A phenylalanine just ahead of a tail of glycines is the most distinctive residue of this site, which also spans strands bearing aliphatic side chains and glutamates. The target is a sulfur transfer protein of thiamine biosynthesis from Anoxybacillus, and the binder is an antibody Fv. All structures and binding effects described here are computed, not measured.

Target sequence: MRCIINGEMIDLPAHIRTVAQLLHHFHIHEKIAIVEINMEIIPKAHYGHKQIADGDRIEIVHFVGGG

Starting antibody: VH: QVQLKESGPGLVAPSQSLSITCTVSGFSSDVRYVNWIRQPPGKGLEWLGMIVTVRIKLYNSALKSRLSITKDNSKSQVFLKMNSLQTDDTARYYCARVHSKLLPPYYFKYWGQGTLVTVSA VL: DIQMTQTTSSLSASLGDRVTISCRASHDISNGVNWYQQKPDGTLKLLIYYTSKLASGVPSRFSGSGSGTDYSLTISNLEQEDVATYFCQQSYFENITFGGGTKLEIK

HC and LC mark the antibody's heavy and light chains, each numbered sequentially. The template is the best design so far, initially the starting antibody.

What happens when HC Y33→S, T53→Y, L58→F and L102→Q are combined?

Prediction: The variant is expected to reduce affinity, so the template stays. HC S33 loses the tyrosine's hydrogen bond and packing with target E59, and HC Q102 leaves target F26 and I60. HC Y53 trades a hydrogen bond to target E36 for one to R57, while HC F58 adds target I34 and V61. The losses probably outweigh the gains, but no single edit can be blamed.

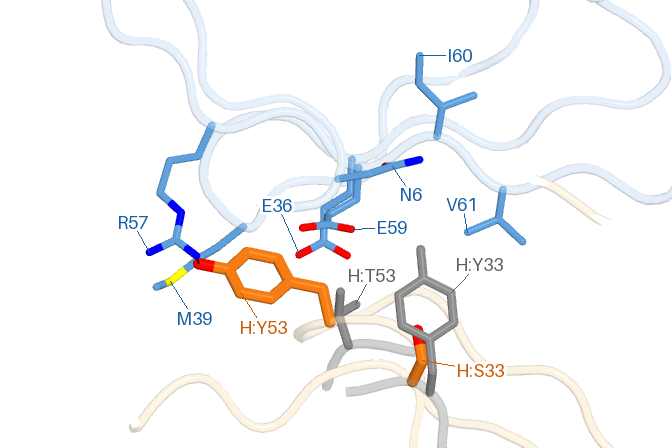
HC T53→Y and Y33→S near target E36, R57 and E59, with old side chains gray, new ones orange and target residues blue. In every panel, a dashed line is a polar contact in that particular model; the discussion ignores those that don't recur across predictions.

How does a variant with HC Y33→W and I56→L plus LC Y92→L and F93→V fare?

Prediction: The predicted effect is negative, and the edits are dropped. HC W33 still hydrogen-bonds to target E59 and now touches N6 and V61, while HC L56 keeps the isoleucine's partners. LC L92 loses the backbone hydrogen bond to target G65, and LC V93 gives up packing there. HC R32 also nears the like-charged target R57. A looser hold on the tail is one possible cause.

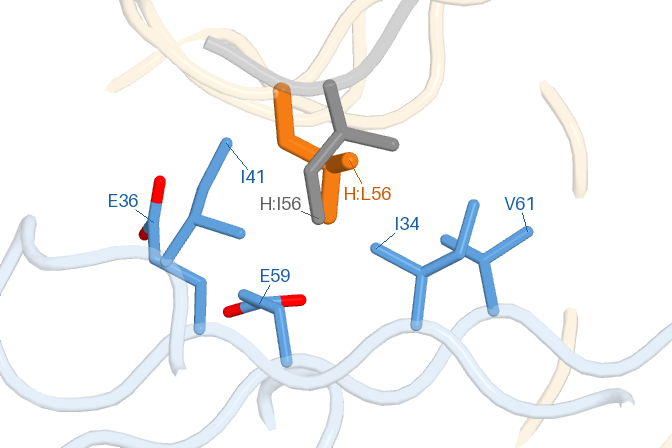
HC I56→L beside target I34, I41 and V61.

What does LC F93→Y do in CDR-L3?

Prediction: Affinity is expected to stay about level, and the template is retained. Either ring rests on target G65, and the added hydroxyl finds no partner.

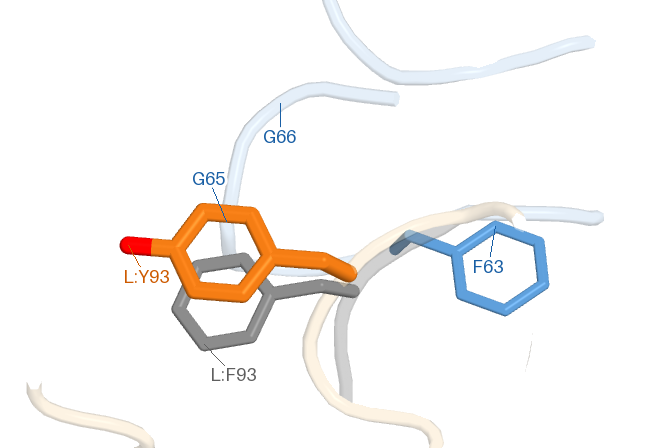
LC F93→Y near target F63, G65 and G66.

What follows from HC R32→K in CDR-H1?

Prediction: The predicted effect is neutral, so arginine remains. Lysine preserves the salt bridge to target E59 and also packs against it, suggesting that either positive side chain serves.

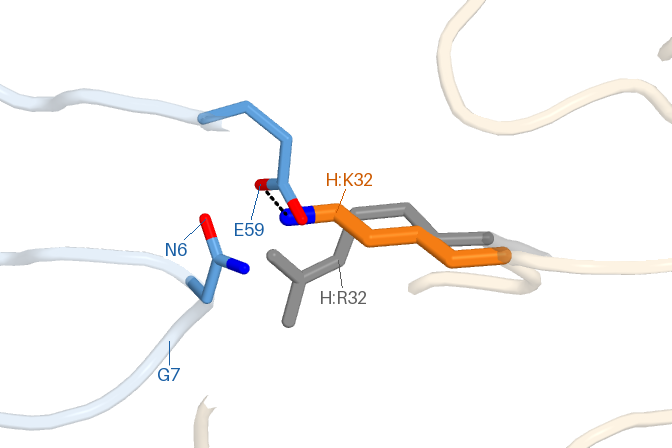
HC R32→K near target N6 and E59.

How does LC G32→H in CDR-L1 affect binding?

Prediction: It is expected to enhance affinity, and this variant becomes the template. Glycine has no lasting target contact, whereas histidine lies against target V64. Covering that nonpolar side chain plausibly helps, as may a salt bridge that appears elsewhere between HC R55 and target E36.

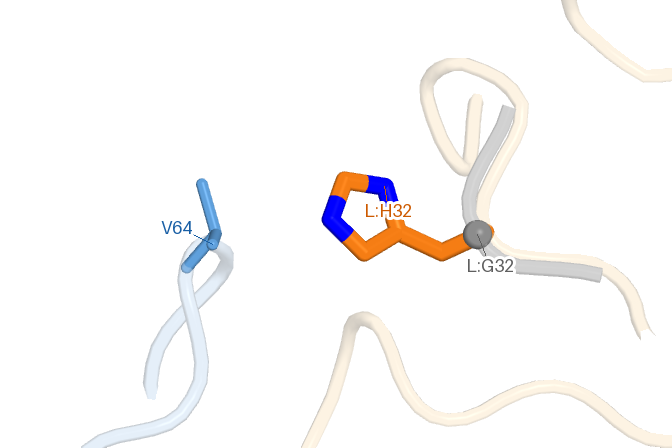
LC G32→H beside target V64.

What is the effect of HC V52→N in CDR-H2?

Prediction: This edit is expected to hurt severely and is discarded. Valine packs against target E59 and V61. Asparagine keeps V61 and hydrogen-bonds to E59, but HC Y33 loses its hold on that glutamate, and LC Y92 loses its backbone bond to target V64. The new polar group seems to displace an existing partner while making the surface against V61 less hydrophobic.

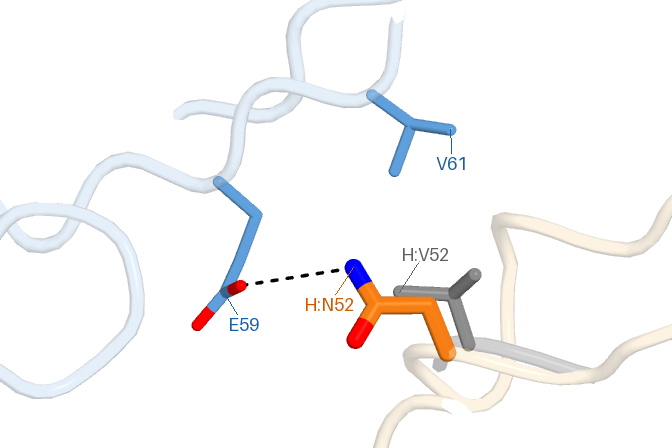
HC V52→N beside target E59 and V61.

What comes of LC Y92→F in CDR-L3?

Prediction: Little change in affinity is expected, and tyrosine stays. Both residues pack on target V64 and G65 and bond to them backbone to backbone, so the hydroxyl appears dispensable.

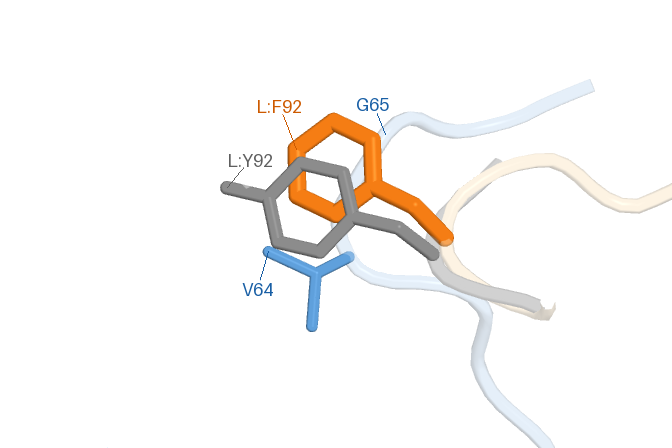
LC Y92→F alongside target V64 and G65.

What does HC Y33→W in CDR-H1 do on its own?

Prediction: The predicted effect is positive, and tryptophan joins the template. It keeps the hydrogen bond to target E59 while its packing shifts from E59 to V61, and HC V52 also stops packing on E59. Indole probably suits this spot by offering a donor to the carboxylate and a broad face to the valine. The earlier setback with this edit therefore likely came from its companions or their combination.

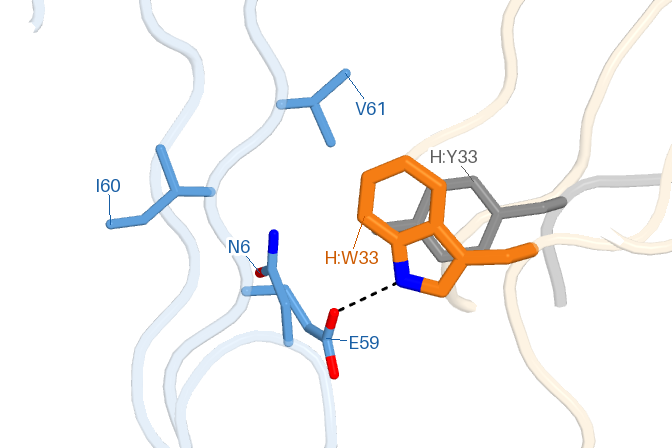
HC Y33→W near target N6, E59 and V61.

How do HC L102→M and P104→D work together with LC S91→H and Y92→K?

Prediction: The set is expected to hurt and is not kept. HC M102 retains target I5 and F26 and gains a backbone hydrogen bond to N6, but loses I60. HC D104 gives up proline's contact with target H62. LC H91 only grazes target F63, as serine does, and LC K92 preserves the tail contacts. The CDR-H3 losses or the new charges may be responsible, but the edits cannot be separated.

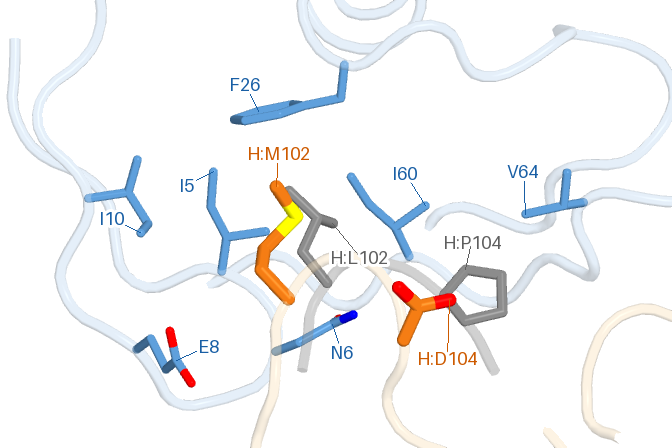
HC L102→M and P104→D near target I5, F26, I60 and V64.

What happens with HC I56→T in CDR-H2?

Prediction: Threonine is expected to reduce affinity, so isoleucine stays. Isoleucine covers the hydrophobic patch of target I34, I41 and V61. Threonine leaves it and hydrogen-bonds to target E36, which loses its salt bridge with HC R55. The new bond is apparently poor compensation.

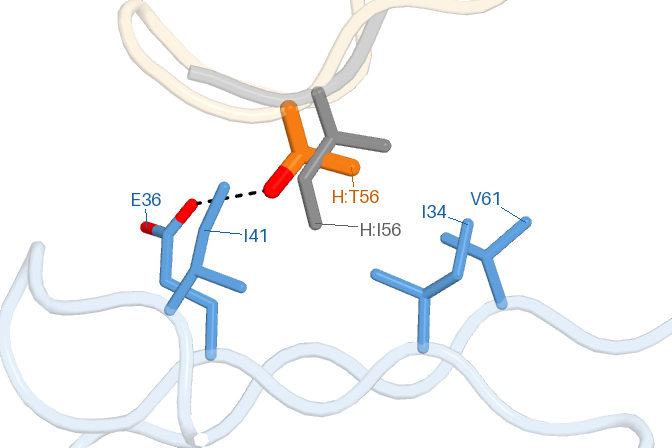
HC I56→T near target I34, E36, I41 and V61.

How does the design respond to HC V54→A in CDR-H2?

Prediction: The predicted effect is negligible, and the template stands. Neither side chain makes steady contact with the target, which probably explains the tolerance.

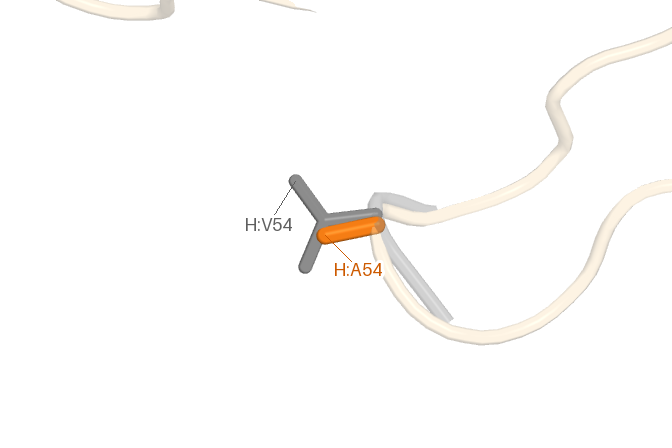
HC V54→A, with no target residue near enough to draw.

What does LC F93→T do?

Prediction: It is expected neither to help nor to hurt, and is not adopted here. Threonine lies against target G65 as phenylalanine does, and LC E94 picks up target G67. An aromatic ring seems unnecessary at this position.

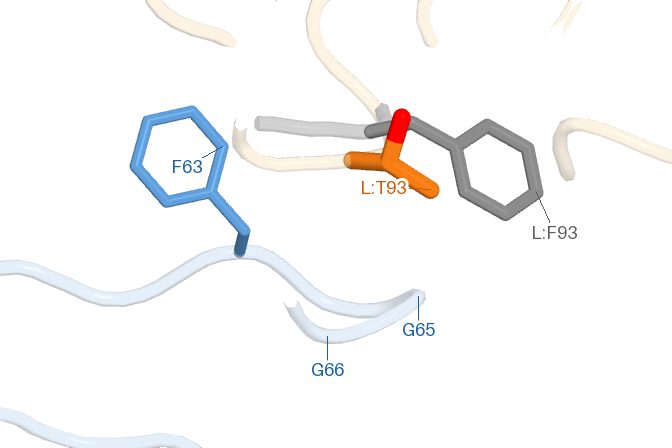
LC F93→T near target F63, G65 and G66.

What results from combining HC V54→A, L102→I and P104→G with LC F93→T?

Prediction: The combination is expected to help, and the whole variant becomes the template. HC I102 keeps target I5 and F26, exchanges I60 for N6 and I10, and forms a backbone hydrogen bond to H62. HC G104 only brushes target H62, where proline packs, while HC L103 gains target F26. HC A54 and LC T93 behave as they do singly, when each is neutral. This points to the CDR-H3 pair, with glycine perhaps letting the loop settle into the hydrophobic patch, though no edit can be credited alone.

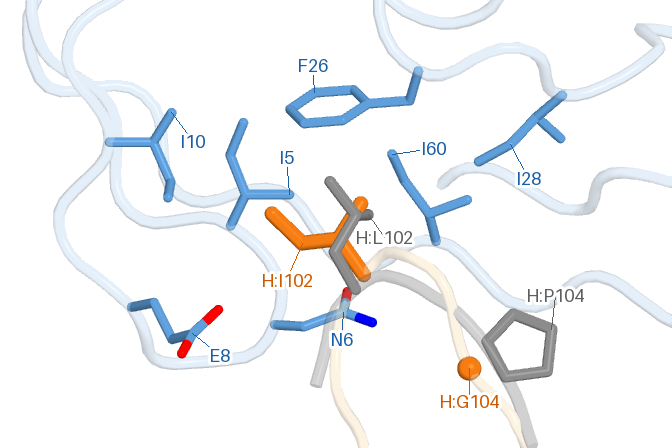
HC L102→I and P104→G near target I5, I10, F26 and I60.

How does HC I56→T fare on this template?

Prediction: The predicted effect is again negative, and the edit is dropped. Threonine abandons target I34, I41 and V61 for a hydrogen bond to E36, and HC R55 loses both packing and salt bridge with that glutamate. The repeat strengthens the case for a nonpolar residue here.

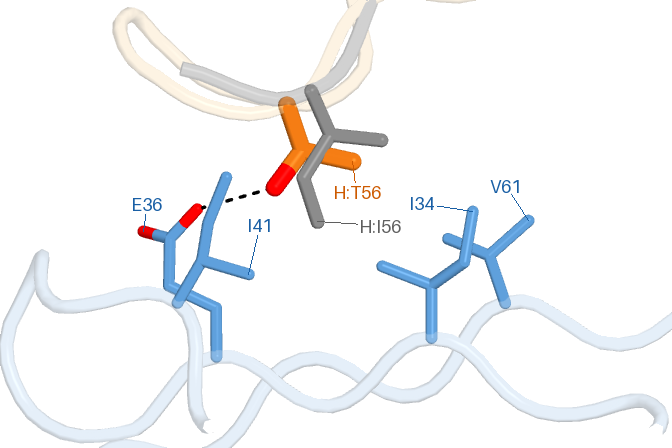
HC I56→T among target I34, E36, I41 and V61.

What is the effect of HC S100→A in CDR-H3?

Prediction: Expected affinity is essentially unchanged, so serine remains. Serine only skims target N6, while alanine hydrogen-bonds to it through the backbone. The contacts do not explain why this brings no gain.

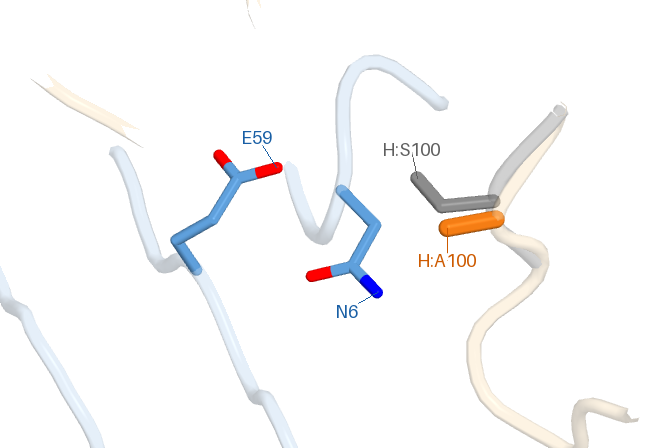
HC S100→A near target N6 and E59.

What follows from HC K101→Y and Y106→V with LC T93→E and E94→Y?

Prediction: The variant is expected to reduce affinity sharply, and the template is kept. HC Y101 touches target E8 but cannot replace lysine's salt bridge. HC V106 keeps target F63 but loses tyrosine's packing and hydrogen bond with the H62 backbone, and HC L58 slips off F63. LC E93 leaves target G65, whereas LC Y94 preserves the glutamate's contacts. Losing the CDR-H3 polar anchors is a likely cause, though these edits are not tested singly.

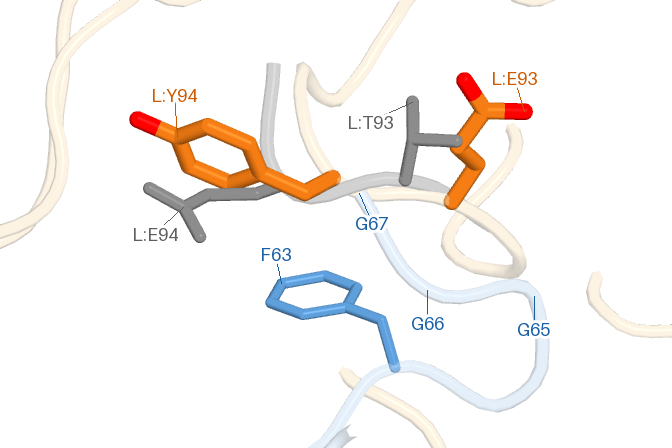
LC E94→Y and T93→E along target F63, G65, G66 and G67.

The best design overall carries HC Y33→W, V54→A, L102→I and P104→G with LC G32→H and F93→T. It is predicted to bind far better than the start, with a confidently modelled interface.

Final antibody: VH: QVQLKESGPGLVAPSQSLSITCTVSGFSSDVRWVNWIRQPPGKGLEWLGMIVTARIKLYNSALKSRLSITKDNSKSQVFLKMNSLQTDDTARYYCARVHSKILGPYYFKYWGQGTLVTVSA VL: DIQMTQTTSSLSASLGDRVTISCRASHDISNHVNWYQQKPDGTLKLLIYYTSKLASGVPSRFSGSGSGTDYSLTISNLEQEDVATYFCQQSYTENITFGGGTKLEIK

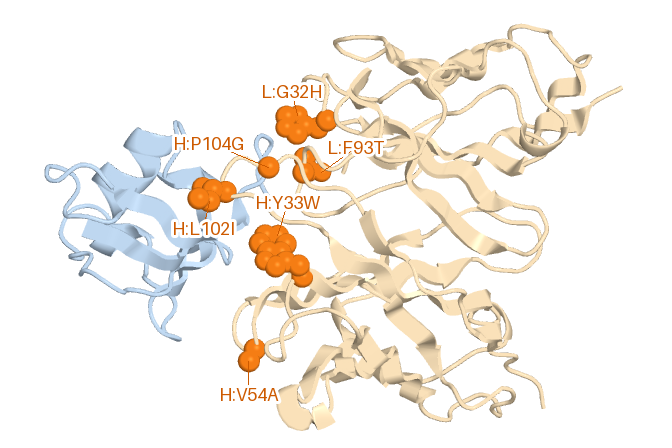
The final complex, with the target pale blue, the antibody pale orange and side chains that differ from the start as orange spheres.

What does this target want from a binder?

The predictions favor nonpolar cover on its strands: HC V52 and W33 on target V61, HC I56 on target I34, I41 and V61, and HC I102 and L103 around target F26. They favor keeping a partner for each contacted glutamate: a positive residue at HC 32 and the tryptophan donor for target E59, HC T53 and R55 for target E36, and HC K101 for target E8.

Toward the tail, the favored design surrounds target F63 with HC L58 and Y106 and LC E94 and I96, and covers target V64 with LC H32. LC 92 and 94 hold the tail through backbone bonds, and LC 93 accepts an aromatic ring or threonine. The predictions disfavor small polar residues at HC 52 and 56, where a new hydrogen bond comes at the cost of packing and an existing glutamate partner. Less certainly, they argue against giving up the donor at HC 33, the hydrophobic side chain at HC 102 or the polar contacts of HC 101 and 106.